# Antibody substitutions against a plasmid-encoded fimbriae regulatory protein

The target was a plasmid-encoded fimbriae regulatory protein from Enterobacteriaceae, or possibly one domain of it, and the binder was an antibody Fv.

Target sequence: MSESIVTKIISIVQERQNMDDGAPVKTRDIADAAGLSIYQVRLYLEQLHDVGVLEKVNAGKGVPGLWRLL

Starting Fv: VH: QVQLVQSGAEVKKPGASVKVSCKASGYTFTRFDIHWVRQAPGQGLEWMGYISPRYGITKYAQNFQDRVTMTRDTSISTAYMELSRLRSDDTAVYYCARMVAGWNPNVDSDYWGQGTTVTVSS VL: DIVMSQSPSSLSASVGDRVTITCKSSQSFLFGEVVEYRVAWYQQKPGKSPKLLIYWASSRASGVPDRFSGSGSGTDFTLTISSLQPEDFATYYCQQRLRPFTFGQGTKLEIK

A model of the two together, with the target as the first chain:
């Protein structure tokens, strides 16, 4: 099967967390790695959060969201 | 050799609080969540919540949301679970655990503390 | 929260038997192929901490004998012990790790 955009996003988060000692990953970094706009990737990230695959880690108002696998 | 060592048994009266510690060794403490799971006598396992030690991020089971506080001290690689307003049905063994994480493909096991017995009696 | 319903609640079996324990979730875990990874199986003996057997529905944990296997998708998950050994008499729990974390109520496996 072809890798879905969802599977690609999860792989990006997994790889970056693994490289950065488990730290949550910025929306911008995921978008850049996936070749998508921030707005496109956020739609997928919110869906993954809603089903419980990702945890959204907010750093405060006006700060880009952070995401991590559980 | 990953190890989680918990504080000793506690006897409490209804209405009191208890704070259980879980000291981690053998790995970088800030990399992995610490989960808390309890088991009442003769009953099943009940997940209470987790703490992510790097940022102190917590998530609690709905049943415990208003009574549980999970904290950590990264300088001594120790996680804590505090349960307030204790009742007799909080009598249980309380476990801390480091569970397999979805982001680290090289981790293929859990590590559990030895358990801490908390007895709540009048 | 997702409820995990195990069956049977208890089971009597003999050494050498093949046993199957099932767990049903209250919600489907299907969101692409990743959702299926969020089921674990545990073994627990009296007075001992739980021991992870299976994670991500079908991956065996380190040091777990190959007679233990996990399978399933959607809402239905199984743990199979292909040839029961004396040390396998224990209580078994499924766990979902999607929203948030919940255990099944347990299956006690007893000697016949």
């Amino acid at each position: 099967m072809s890798e879905s955009i969802v599977t690609k996003i999860i792989s990006i988060v997994q790889e970056r967390q693994n490289m950065d000692d488990g730290a949550p990953v910025k929306t911008r970094d995921i978008a850049d790695a996936a070749g998508l706009s921030i707005y496109q990737v956020r739609l997928y990230l919110e869906q993954l959060h809603d089903v419980g695959v990702l945890e959204k880690v907010n750093a405060g108002k006006g700060v880009p969201g952070l995401w991590r696998l559980l | 050799q990953v190890q989680l060592v918990q504080s000793g048994a506690e006897v409490k009266k209804p209405g009191a609080s208890v704070k259980v510690s879980c000291k981690a060794s053998g790995y970088t403490f800030t990399r992995f969540d610490i989960h808390w799971v309890r088991q009442a006598p003769g009953q099943g396992l009940e997940w209470m919540g987790y703490i992510s030690p790097r940022y102190g991020i917590t998530k609690y089971a709905q049943n415990f949301q208003d009574r549980v506080t999970m904290t950590r001290d990264t300088s001594i690689s120790t996680a804590y679970m505090e349960l307030s307003r204790l009742r007799s049905d909080d009598t249980a063994v309380y476990y801390c655990a480091r569970m397999v994480a979805g982001w680290n493909p090289n981790v293929d096991s859990d590590y559990w503390g030895q358990g801490t017995t908390v007895t709540v009696s009048s | 929260d997702i409820v995990m319903s195990q069956s049977p609640s208890s089971l009597s079996a003999s050494v050498g038997d093949r046993v199957t324990i099932t767990c049903k979730s209250s919600q489907s875990f299907l969101f692409g192929e990743v959702v299926e990874y969020r089921v674990a199986w545990y073994q627990q003996k009296p007075g001992k901490s739980p021991k992870l057997l299976i994670y991500w529905a079908s991956s065996r944990a380190s040091g777990v004998p190959d007679r233990f296997s996990g399978s399933g998708s959607g809402t239905d998950f199984t743990l199979t012990i292909s040839s029961l050994q004396p040390e396998d008499f224990a209580t078994y729990y499924c766990q979902q790790r999607l929203r948030p974390f919940t255990f099944g109520q347990g299956t006690k496996l007893e000697i016949k």

The site included a helix carrying Val6, Ile10, Gln14 and Asn18, the loop from Asp21 to Pro24, a hydrophobic patch around Val51 and Val53, the strand residues Glu55, Val57 and Arg68, and the final Leu69 and Leu70.

Antibody residues carry H: or L: for the heavy or light chain and are numbered sequentially along each; target residues have no prefix. All structures and binding effects here were predicted, and none was measured. Each variant was compared with its parent, the best design up to that point.

## 1. L:F31M

L:F31M left predicted binding about the same, so the parent stayed. In CDR-L1, L:Phe31 had rested against Val6, Gln47, Leu48 and Val51, whereas methionine kept only Val51. The ring's broader coverage was apparently dispensable in this background.

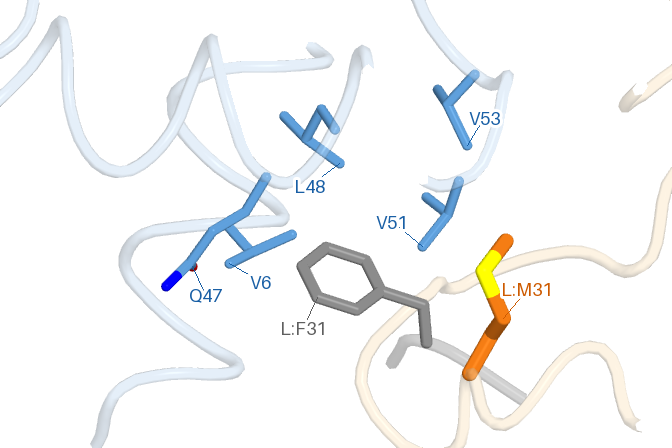
L:F31M is shown near Val6, Leu48 and Val51, with the old side chain in gray, the new one in orange and target residues in blue. Dashes in these pictures mark polar contacts in a single prediction; the discussion ignores those that don't recur across predictions.

## 2. H:D33F and H:R54T

Combining H:D33F with H:R54T made no clear difference to predicted binding, and neither was kept. The parent had salt bridges from H:Asp33 in CDR-H1 to Arg68 and from H:Arg54 in CDR-H2 to Asp21. The variant lost both and docked differently: H:Phe33 lay against His49, Gly52 and Leu70, while H:Thr54 hydrogen-bonded to Glu55 and Arg68. Those new contacts may have compensated, so the tie said little about the bridges' value in the original orientation.

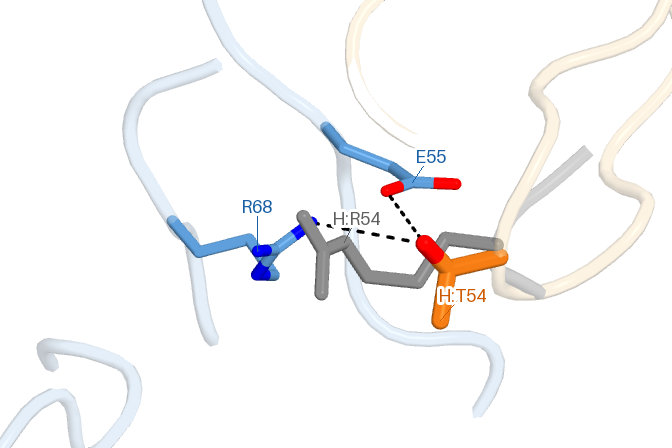
H:R54T is shown with Glu55 and Arg68, the parent overlaid on the new pose.

## 3. H:D33A

H:D33A caused a large predicted loss and was dropped. Alanine removed the carboxylate that had paired with Arg68, and the antibody could no longer be placed reliably on the target. The original orientation probably depended on that charge pair; the earlier phenylalanine variant had done without it only in a different arrangement.

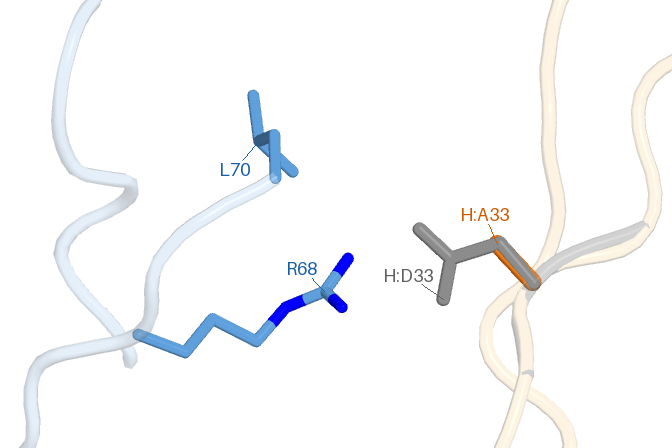
H:D33A is laid onto the parent's pose beside Arg68 and Leu70.

## 4. H:W103M and H:P105L

With H:W103M and H:P105L in CDR-H3, predicted binding was far weaker, and the parent was retained. H:Trp103 had packed against Gln17, Asn18, Gly22 and Leu69, while H:Pro105 only grazed Gln14 and Asn18. The variant gave no dependable complex. Losing the broad indole surface seemed the likelier cause, though the pair did not separate the two effects.

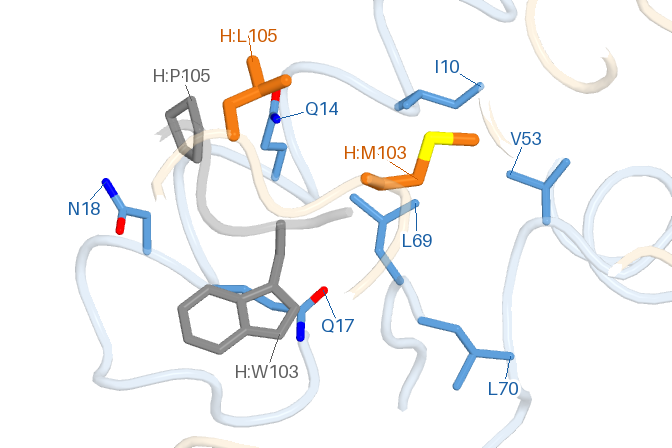
H:W103M and H:P105L are placed on the parent's pose near Gln14, Gln17, Asn18 and Leu69.

## 5. L:E33D

Predicted binding was essentially unchanged by L:E33D, which was not carried forward. Either acid at this CDR-L1 position made only glancing contact with Ser4, so shortening it probably mattered little. Elsewhere, L:Arg38 moved its hydrogen bond from the backbone of Leu70 to that of Val53, and L:Phe31 lost contact with Val6.

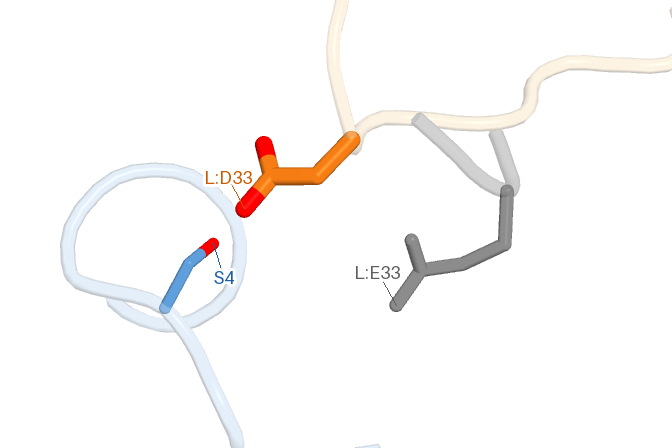
L:E33D appears beside Ser4, with the parent superimposed on the new pose.

## 6. H:R31M and H:D33E

The CDR-H1 pair H:R31M and H:D33E was about neutral for predicted binding, leaving the parent in place. H:Met31 still touched Asp21 but could not form arginine's salt bridge. H:Glu33 preserved the bridge to Arg68 and also reached Leu70, while H:Tyr55 picked up Val57. This suggested that either acid could serve Arg68 and that the charge of H:Arg31 was expendable, although opposing effects could have cancelled.

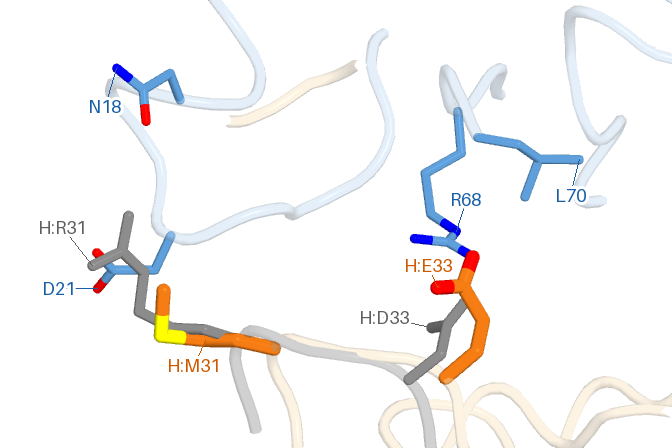
H:R31M and H:D33E are drawn with Asn18, Asp21, Arg68 and Leu70.

## 7. H:G102F and H:P105F

H:G102F with H:P105F gave a predicted gain, and this variant became the parent. H:Phe102 kept the backbone hydrogen bonds that glycine had made to Gln14 and Leu70 and added packing against Leu69. Where proline had only skimmed the helix, H:Phe105 lay along Gln14, Glu15 and Asn18, its backbone hydrogen-bonding to Asn18.

H:Trp103 also gained Leu70, while L:Phe31 lost Gln47 and L:Arg38 lost its bond to Leu70. The rings plausibly helped by burying surface that the small residues had left open, but neither could be credited alone.

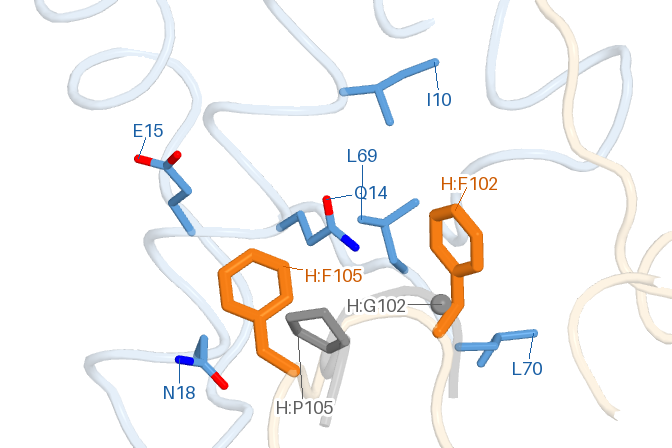
H:G102F and H:P105F are shown among Gln14, Glu15, Asn18, Leu69 and Leu70.

## 8. H:W103Y

Predicted binding was weaker with H:W103Y, so tryptophan stayed. It had spanned Gln17, Asn18, Asp21, Gly22, Leu69 and Leu70, of which tyrosine retained just Gln17 and Gly22. H:Phe102 gained Ile10, but H:Arg54 lost Ala23 and L:Arg99 lost Val51. A single ring appeared too small to bridge the helix, loop and chain end.

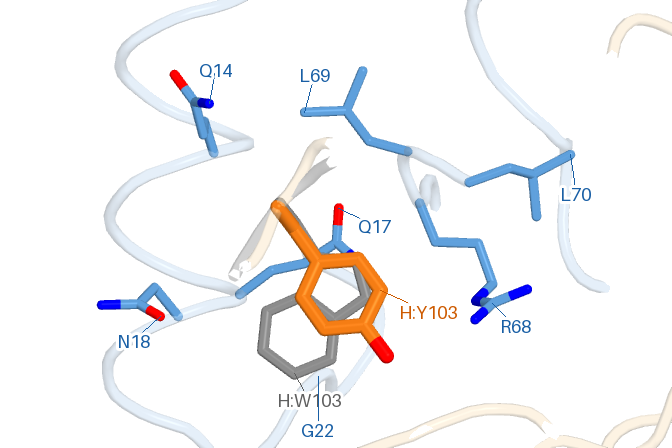
H:W103Y is shown with Gln17, Asn18, Gly22, Leu69 and Leu70.

## 9. H:W103R and H:F105L

Together, H:W103R and H:F105L produced a predicted loss and were set aside. The extensive aromatic packing gave way to marginal contacts, arginine with Gln14 and Asn18 and leucine with Gln14. H:Phe102 also lost its backbone hydrogen bonds to Gln14 and Leu70, although L:Arg38 regained its bond to Leu70. One or both of the replaced rings may have helped seat the whole loop.

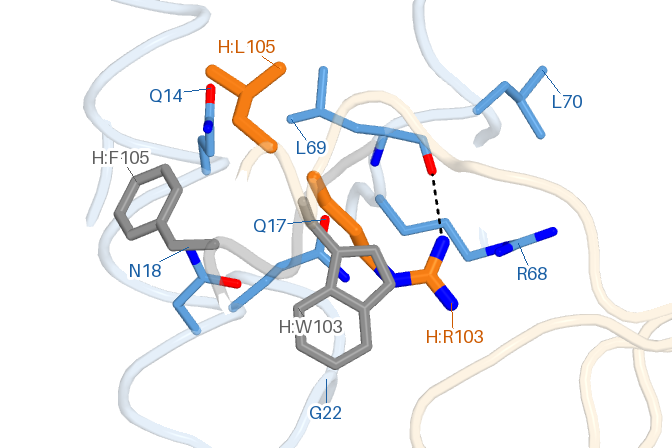
H:W103R and H:F105L appear near Gln14, Gln17, Asn18 and Leu70.

## 10. H:A101F

H:A101F weakened predicted binding and was not kept. In CDR-H3, alanine had scarcely reached Leu70, and phenylalanine packed against it. However, H:Arg54 lost Ala23, and the backbone of H:Phe105 lost its hydrogen bond to Asn18. The bulky ring may have made its own contact at the cost of displacing others.

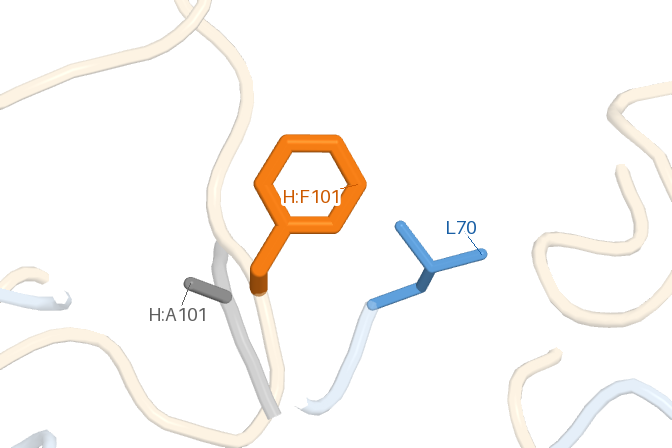
H:A101F is drawn next to Leu70.

## 11. H:W103L

A large predicted loss followed H:W103L, and the parent stood. With leucine replacing the indole that had stretched from Gln17 to Leu70, no trustworthy binding geometry emerged. As a single substitution, this implied that hydrophobicity was not enough here and that tryptophan's size and flat shape mattered.

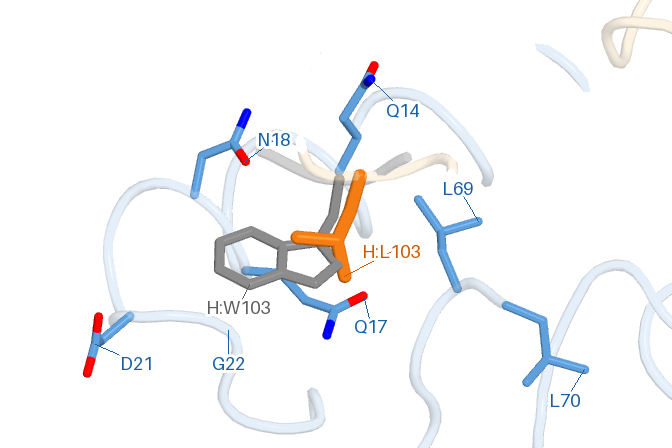
H:W103L is shown amid Gln17, Asn18, Asp21, Gly22, Leu69 and Leu70.

## 12. L:V34M

L:V34M brought no appreciable change in predicted binding, so valine remained. This CDR-L1 residue had touched Val6 and Ile10, whereas methionine met Val53 instead. Exchanging one hydrophobic contact area for another looked like an even trade.

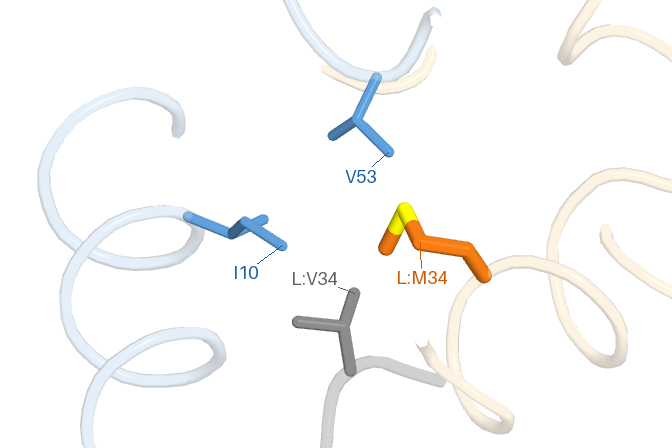
L:V34M is shown with Ile10 and Val53, the parent overlaid on the new pose.

## 13. H:R31S

Predicted binding was stronger with H:R31S, which joined the parent. Serine gave up the salt bridge to Asp21 but stayed against that residue and hydrogen-bonded to its backbone; H:Tyr55 also reached Ala59. Methionine had removed the same charge without a predicted gain, albeit in a pair, so the benefit more likely came from serine's small size and hydroxyl.

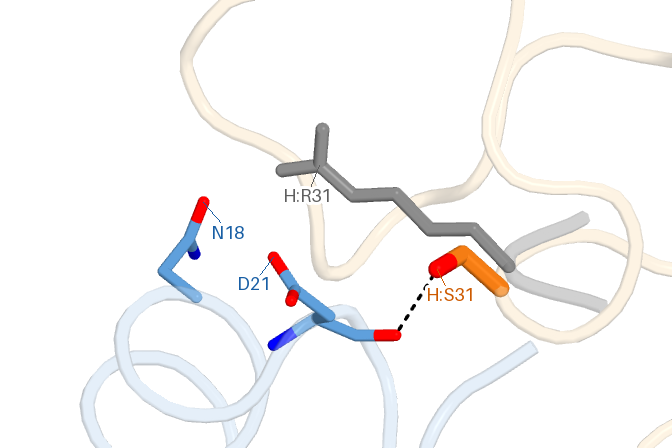
H:R31S appears beside Asn18 and Asp21.

## 14. H:A101V, H:D108T and L:E36R

The combination of H:A101V, H:D108T and L:E36R yielded a predicted gain, and all three were carried forward. H:Val101 packed against Leu70, which alanine had only brushed, with much less bulk than phenylalanine. Neither H:Asp108 nor H:Thr108 had a stable target contact, and L:Arg36 had none either, where glutamate had lightly touched Ile10 and Val53.

Meanwhile, L:Phe31 added Met1 and Val53, and H:Trp103 lost Leu69. Valine's fit was the most visible explanation, but the other substitutions could have acted through loop shape or overall charge.

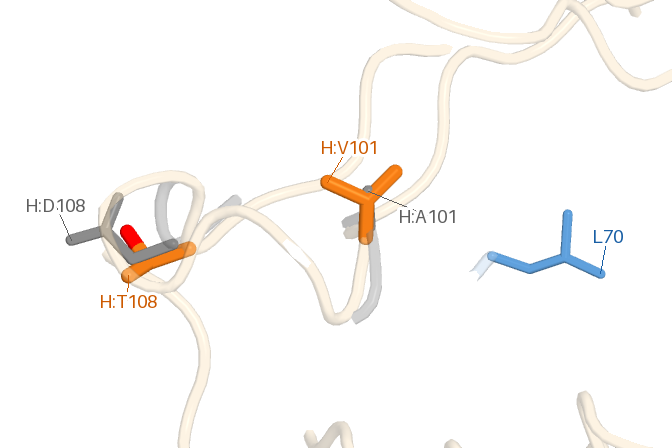
H:A101V and H:D108T are drawn with Leu70.

## 15. H:R54Y

H:R54Y led to weaker predicted binding and was discarded. Arginine had hydrogen-bonded to the Asp21 backbone and touched Ala23. Tyrosine lay against Ala23 and Pro24 without that bond. H:Ser31 gained a hydrogen bond to Asp21, and H:Trp103 gained contact with Gln14 as H:Phe105 lost it. These shifts apparently did not replace arginine's long, flexible hydrogen-bond donor in this orientation.

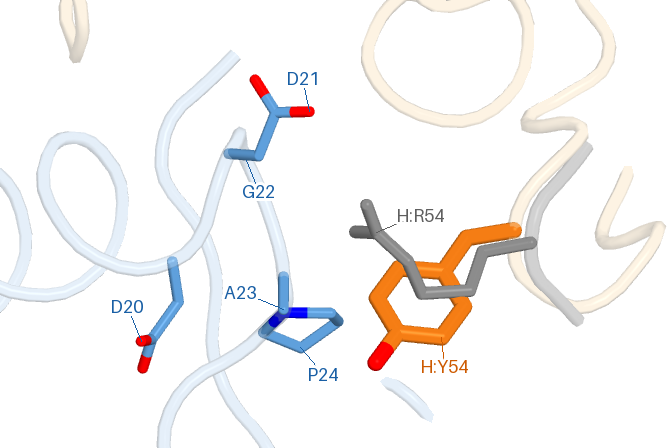
H:R54Y is shown along the target stretch from Asp20 to Pro24.

## 16. H:V101Y and H:N104T

Pairing H:V101Y with H:N104T resulted in a predicted loss, so the parent was retained. Tyrosine packed against Leu70 as valine had, and threonine, like asparagine, hardly met Asn18. H:Phe102 and H:Phe105 actually gained helix contacts, while L:Arg99 lost Gly52. The contacts did not explain the result, though it echoed the earlier loss with H:Phe101.

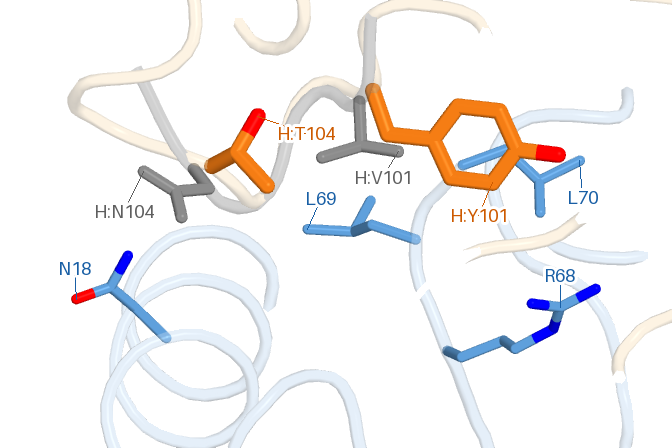
H:V101Y and H:N104T appear with Asn18, Arg68, Leu69 and Leu70.

## The best design and what the target wanted

Variant 14 was the best overall, with far stronger predicted binding than the start and a confidently modelled interface. It carried H:R31S, H:A101V, H:G102F, H:P105F, H:D108T and L:E36R.

Final Fv: VH: QVQLVQSGAEVKKPGASVKVSCKASGYTFTSFDIHWVRQAPGQGLEWMGYISPRYGITKYAQNFQDRVTMTRDTSISTAYMELSRLRSDDTAVYYCARMVVFWNFNVTSDYWGQGTTVTVSS VL: DIVMSQSPSSLSASVGDRVTITCKSSQSFLFGEVVRYRVAWYQQKPGKSPKLLIYWASSRASGVPDRFSGSGSGTDFTLTISSLQPEDFATYYCQQRLRPFTFGQGTKLEIK

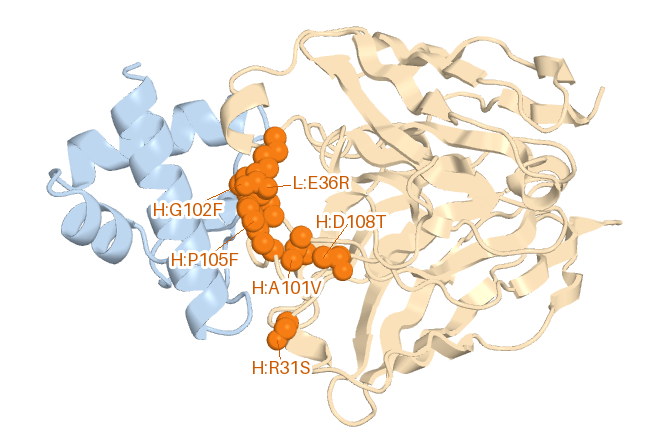
The final complex is shown with the target in pale blue, the antibody in pale orange and side chains that differ from the start as orange spheres.

The predictions favored an aromatic CDR-H3 spread between the Gln14–Asn18 helix and the target's last residues. H:Trp103 was central, since every variant replacing it lost predicted binding. H:Phe102 and H:Phe105 were favored as a pair, and a modest side chain such as H:Val101 appeared to suit Leu70.

Around that core, they favored an acid at H:33 facing Arg68, with a small hydroxyl at H:31 and arginine at H:54 bonding to the Asp21 backbone. H:Tyr50, H:Tyr55 and H:Ile57 also contacted the target but were never varied. The light chain covered the Val51–Val53 patch mostly with hydrophobic side chains and tolerated the conservative CDR-L1 substitutions tried.

In this orientation, the predictions argued against shrinking H:Trp103, removing the acid at H:33, trading H:Arg54 for tyrosine, or putting a large ring at H:101.